Reading a minibinder's interface with 6-carboxy-5,6,7,8-tetrahydropterin synthase

The binder covers a surface of bacterial 6-carboxy-5,6,7,8-tetrahydropterin synthase made mostly of strands, with loops and a little helix alongside. Aromatic and aliphatic side chains lie there among charged ones, and one target strand pairs its backbone with the first strand of the 74-residue minibinder.

Target sequence: MIVELLGREAGLTFECMHIVPGRGDCSRIHPHFHYIDVSVDGEFDDKRRIVHLYNLKAIIARLCSTFEDKILLADYPESIQKITDKQTHYHIEINNKYYLIPKSDIFRINIPSLNIEDLAVYCIDQLITDIKNDDAFASLNYIEVVLSEGHGQRGKIKKNLR

Starting binder sequence: GRNPNGEQEFPIQAFVSHRGRLFLVLVDARASGRQRIFSDDRPLNDASPETRREVIAEARALAREFVRDVLARQ

In silico complex, binder last:
Amino acid sequence: MIVELLGREAGLTFECMHIVPGRGDCSRIHPHFHYIDVSVDGEFDDKRRIVHLYNLKAIIARLCSTFEDKILLADYPESIQKITDKQTHYHIEINNKYYLIPKSDIFRINIPSLNIEDLAVYCIDQLITDIKNDDAFASLNYIEVVLSEGHGQRGKIKKNLR
Amino acid sequence: GRNPNGEQEFPIQAFVSHRGRLFLVLVDARASGRQRIFSDDRPLNDASPETRREVIAEARALAREFVRDVLARQ
């Protein structure tokens, strides 16, 4: 049985800024609005539920909060992006530009790019970690994540939980 | 960026936190230590003269640290 949480309607959203490699306007820091849809397949429990929806929504909301109001930095190769860790700021060199940003405004995300594909993989992998460590989700068979960027662009990924 | 006049140029976007608000200061810095400040950030443009002065001073200091670090790596 499949149960869905529709991120925009459920308030599972976040705003962040991206610094990405590119040319022209694509090379600027710019805001993104995201929402995340989550589908799970599972077996009925003794109360005829496959999942504790409040618990599932809580782990998704916690993931959204890690991105909220942050400037995201991916692990682009040093030939593309150089990050220097200073006392209060990161020094970032990318696209022949230099950004000096307070550490508290940065989320360093361990993925190779900020493309929707890599962000979607990050999101599902973080949720899987939380799900596998919580017996409340033991009846789930698989999870599917759809990450939206607010321009009709979405990254969809499905992974088995068992 | 490179300057055809022979002095390396650093187009810096310095983000300064001041009383819980984030300001953007554009600093064109040179290897010599010269700096040119641009202000196209609405929160900075709408700030009091004192706040603007303090934010710009911090942005200048951040930019000097950055240029010094880059030059030390060369």

All structures and binding changes here are computed by a model, not measured. Each variant is built on the template, meaning the best design so far. Residues belong to the binder unless identified as the target's.

What does P11V do in the first strand, where the proline rests against target Y98 and shares a backbone hydrogen bond with it? Predicted affinity falls sharply. The model finds no reliable placement for the variant, and the contacts do not explain why, since valine usually suits a strand.

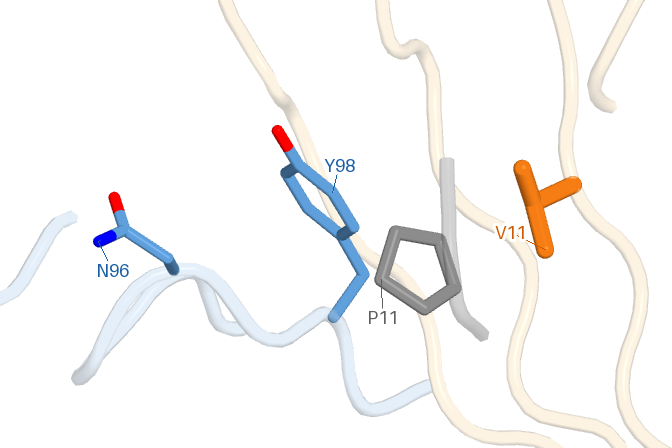
P11V laid onto the template's pose near target N96 and Y98, with the old side chain gray, the new one orange and target residues blue. These views use one predicted model apiece and draw its polar contacts as dashes; the description keeps to bonds found in a majority of the models.

How does A14V fare on the same strand, where the alanine touches target L100? It comes out ahead in the prediction and becomes the template. V14 still meets L100, while E65 loses its contact with target K86. The larger, branched side chain probably fits the leucine more snugly and may steady the strand.

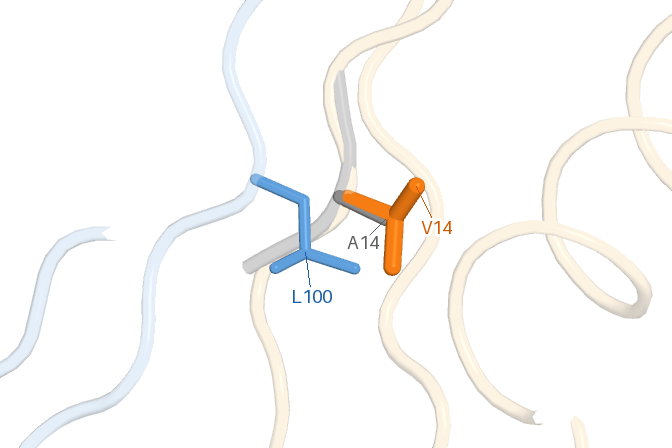
A14V beside target L100.

What follows from F66D in the second helix, whose phenylalanine lies across target H91, E93, Y98 and L100? The variant comes out far behind in the prediction, with no dependable bound structure. Aspartate likely strips the cover from a largely nonpolar patch while bringing negative charge near target E93.

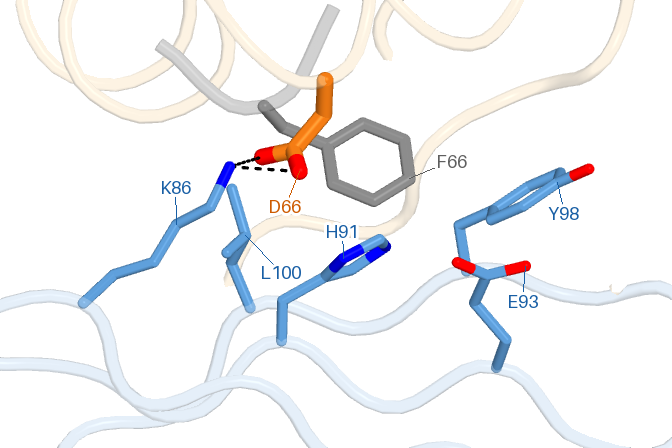
F66D with target K86, H91, E93, Y98 and L100.

What about A63M, at a second-helix alanine that only grazes target L100? Predicted affinity falls steeply, and the binder's position becomes uncertain. There may be too little room for methionine where this helix approaches the target.

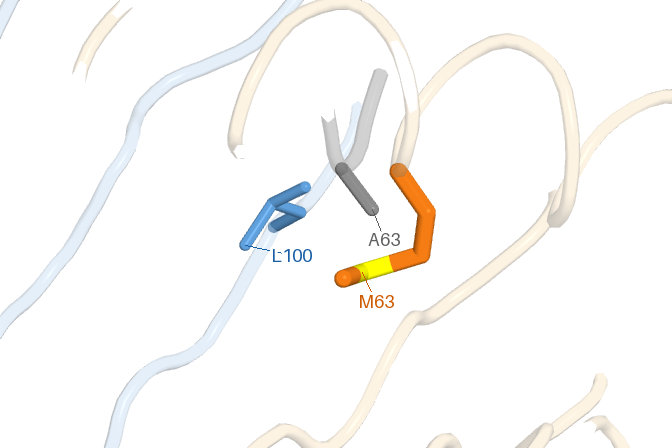
A63M near target L100.

In the first strand, I12 nestles against target Y98 and L100, so what does I12K do? It lands far behind in the prediction and cannot be placed with confidence. A charged lysine is presumably a poor partner for the ring and the leucine that isoleucine covers.

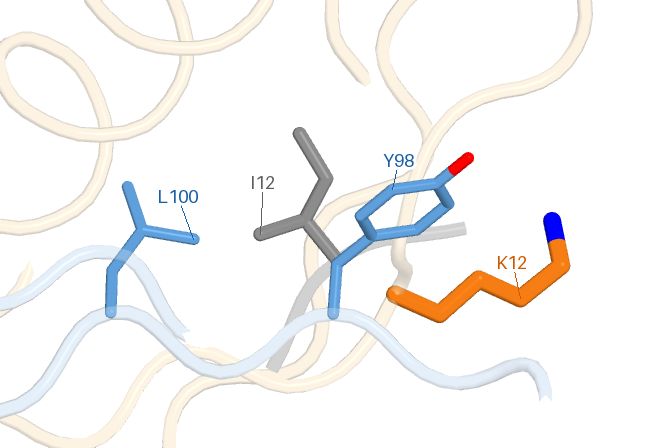
I12K with target Y98 and L100.

How does L22V fare in the second strand, where the leucine leans on target P102 and D105? There is a large fall in predicted affinity. V22 loses P102 and only brushes D105, which suggests that a nonpolar side chain here also needs enough reach.

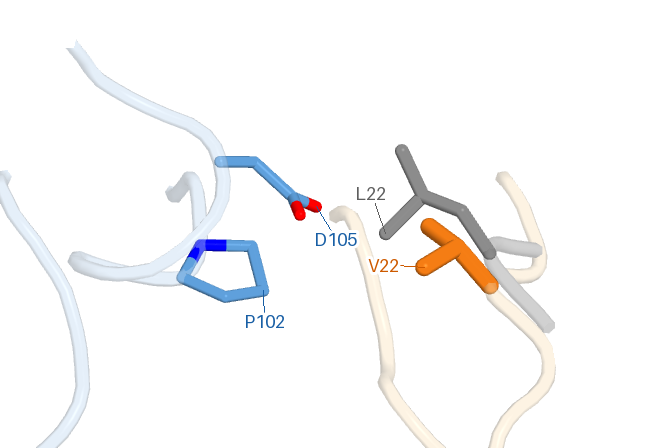
L22V beside target P102 and D105.

Q13 pairs its backbone with target Y98 and L100 and touches Y99. F15 contacts target I29 and I101, with backbone hydrogen bonds to H89 and L100, while A61 has no regular target partner. What does Q13E+F15L+A61D do? Predicted affinity falls a long way, and no clear binding arrangement emerges. Losing the ring or adding negative charges could be responsible, but the effects cannot be separated.

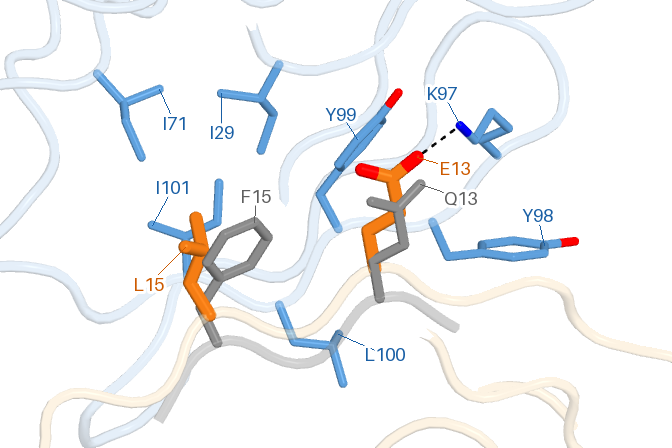
Q13E and F15L among target I29, I71, Y98, Y99, L100 and I101.

What comes of S17R+L44F+D46R, where the first-strand serine skims target P102 and the two first-helix residues make no lasting target contact? Predicted affinity rises, and this variant, which retains A14V, becomes the template. R17 forms a salt bridge with target D105, Q13 gains contact with target S27, and E65 again meets target K86. F44 and R46 still have no steady partner, making the salt bridge the likeliest contributor, though this variant alone cannot establish that.

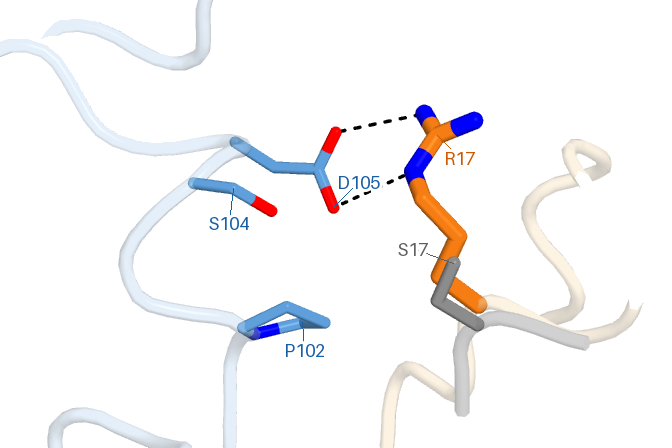
S17R with target P102, S104 and D105.

R17 now pairs with target D105, R52 in the second helix has no steady target contact, and F66 covers target H91, E93, Y98 and L100. Where does R17S+R52K+F66L land? It comes out far behind in the prediction. S17 merely skims target P102, L66 keeps the ring's partners except E93, and Q13 stops resting on target S27, although P11 regains a backbone hydrogen bond with target Y98. The lost salt bridge and the smaller side chain at 66 may both contribute.

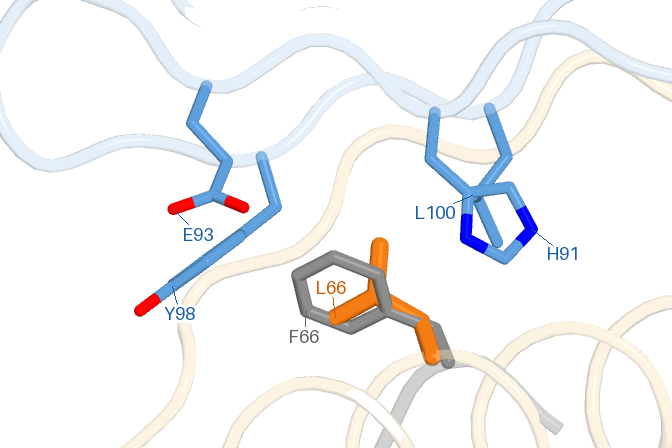
F66L against target H91, E93, Y98 and L100.

In the template, F15 sits among target I29, I71 and I101, loop residue D40 holds target R28 by a salt bridge and a backbone hydrogen bond, and L62 touches target H89. What is the effect of F15Q+D40E+L62Y? Predicted affinity falls heavily, leaving no trustworthy pose. Polar glutamine among isoleucines is a plausible cause, but the longer acid and the bulkier tyrosine could also matter.

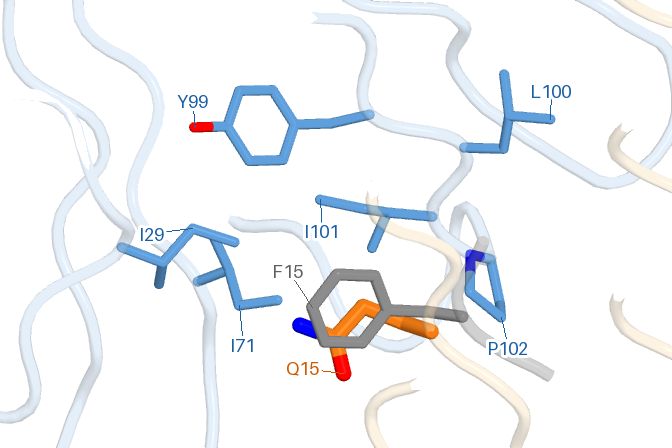
F15Q among target I29, I71, Y99, L100, I101 and P102.

How does R17P+D41N+F66D fare, given that R17 bridges to target D105, loop residue D41 grazes target R28, and F66 covers the patch around target Y98 and L100? The prediction puts it far behind, without a settled position on the target. F66D has already done comparable harm alone and may be enough here, though proline also removes the salt bridge and could distort the strand.

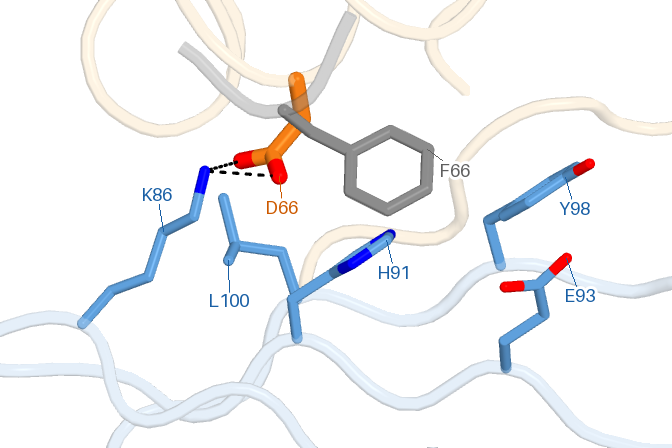
F66D near target K86, H91, E93, Y98 and L100.

Besides its strand pairing, Q13 touches target S27 and Y99 and hydrogen-bonds to the S27 backbone. L22 meets target P102 and D105, and R73 forms a salt bridge with target E93 while lying against the like-charged K82. What does Q13E+L22F+R73Y bring? It brings a steep fall in predicted affinity and no reliable complex. Q13E is shared with an earlier losing variant, but crowding at 22 or losing the salt bridge at 73 could equally be responsible.

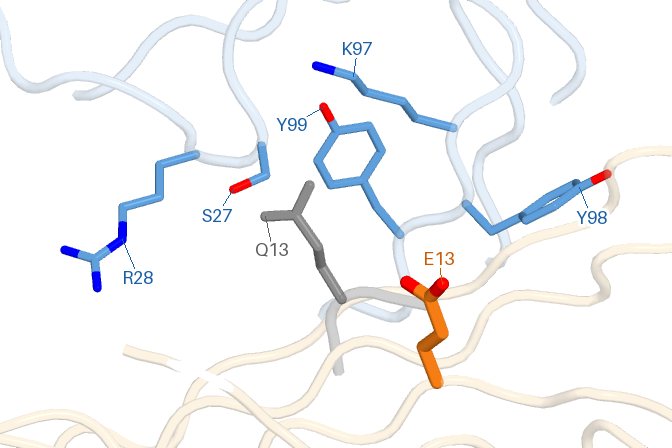
Q13E laid onto the template's pose near target S27, R28, K97, Y98 and Y99.

What happens with H18N, at a first-strand histidine with no consistent target contact? The variant comes out far behind in the prediction, and the model cannot place it securely. Interface contacts do not explain this; the histidine may support the binder's own fold.

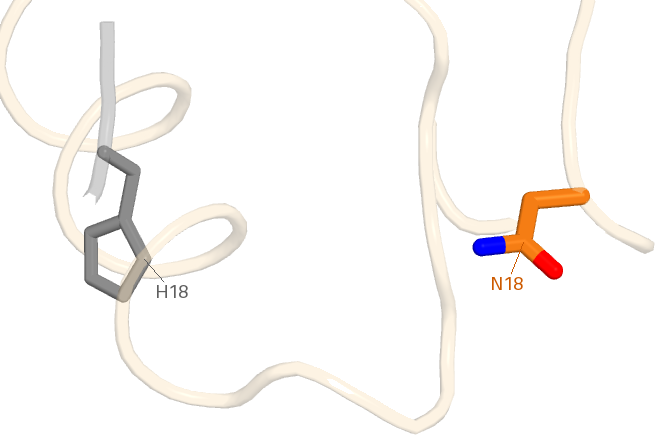
H18N laid onto the template's pose, with no target residue close enough to be drawn.

How does P11W fare, replacing the proline that rests on target Y98? Predicted affinity is about unchanged, and the template keeps its proline. W11 makes only glancing contact with Y98, and Q13 no longer lies against target S27. Proline thus appears dispensable, and bulk alone cannot account for the result with valine.

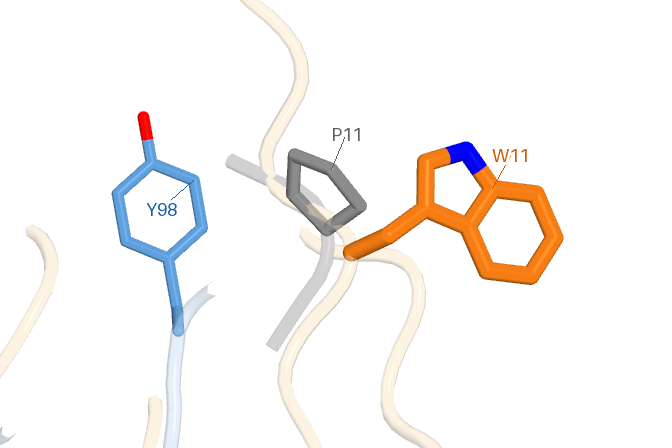
P11W beside target Y98.

What does R17S do on its own, at the arginine paired with target D105? Predicted affinity falls. S17 hardly reaches target P102, Q13 loses its hydrogen bond and packing with target S27, and D40 loses its salt bridge with target R28. Because F44 and R46 remain, this isolates a benefit from arginine, probably through its charge pairing and some steadying of other contacts.

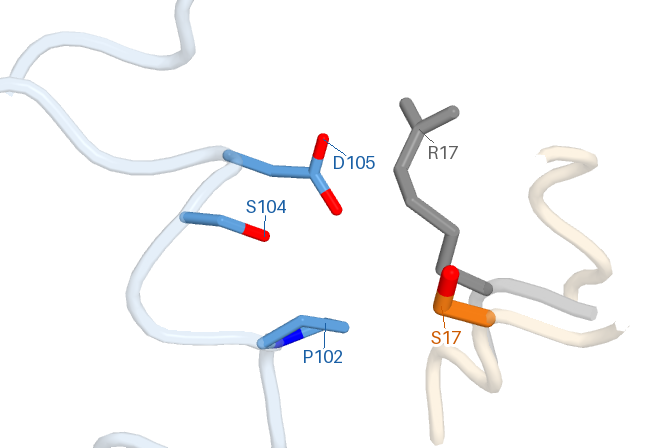
R17S with target P102, S104 and D105.

And how does R17E fare at that same partner of target D105? It comes out behind in the prediction. E17 hydrogen-bonds to target S104 but puts negative charge near D105, while Q13's packing on target S27 and D40's salt bridge with target R28 disappear. The new hydrogen bond apparently cannot make up for the lost attraction.

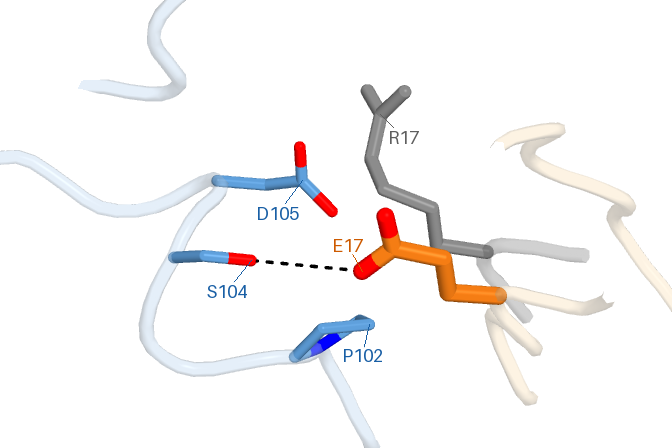
R17E with target P102, S104 and D105.

What is the result of R17V, again replacing the arginine that bridges to target D105? Predicted affinity falls sharply. V17 settles against target P102, but L22 loses target P102 and D105, and R73 no longer rests on target K82. Serine and glutamate also give up the salt bridge at less cost, so the extra penalty may come from valine displacing L22.

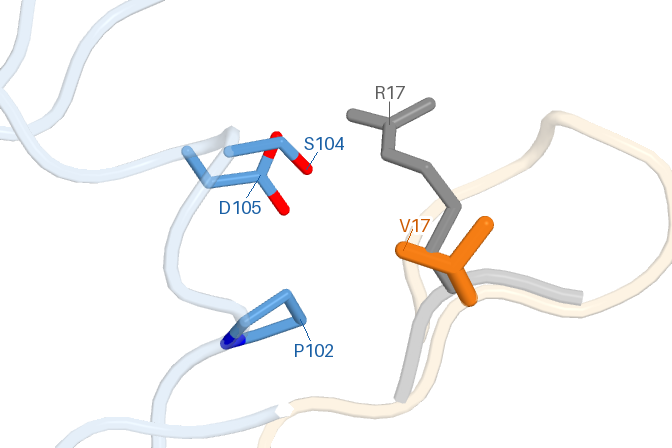
R17V with target P102, S104 and D105.

The best design overall is A14V+S17R+L44F+D46R, which comes out far ahead of the starting binder in the prediction and has a confidently modelled interface.

Final binder sequence: GRNPNGEQEFPIQVFVRHRGRLFLVLVDARASGRQRIFSDDRPFNRASPETRREVIAEARALAREFVRDVLARQ

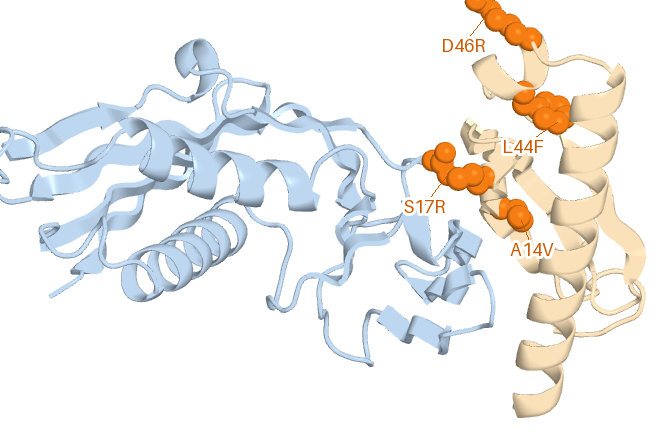
The whole final complex, with the target pale blue, the binder pale orange and side chains that differ from the start as orange spheres.

The predictions favor a binder whose first strand pairs with the backbone of target Y98 and L100 through Q13 and F15, with nonpolar side chains covering the same two target residues. Isoleucine at 12, valine at 14 and phenylalanine at 66 suit that patch, with a small alanine nearby at 63. F15 reaches the target's isoleucines and Q13 reaches target S27, although neither is tested alone. Near target P102 and D105, the predictions favor a long, positive side chain at 17 and the reach of leucine at 22. Salt bridges from D40, D69 and R73 to target R28, K86 and E93, respectively, border the modelled interface, but their separate worth is unknown.

The predictions argue against lysine at 12 or aspartate at 66, which put charge on the nonpolar patch, and against methionine at 63, a shorter side chain at 22 or giving up arginine at 17. They also disfavor valine at 11 and asparagine at 18, for reasons the contacts do not reveal.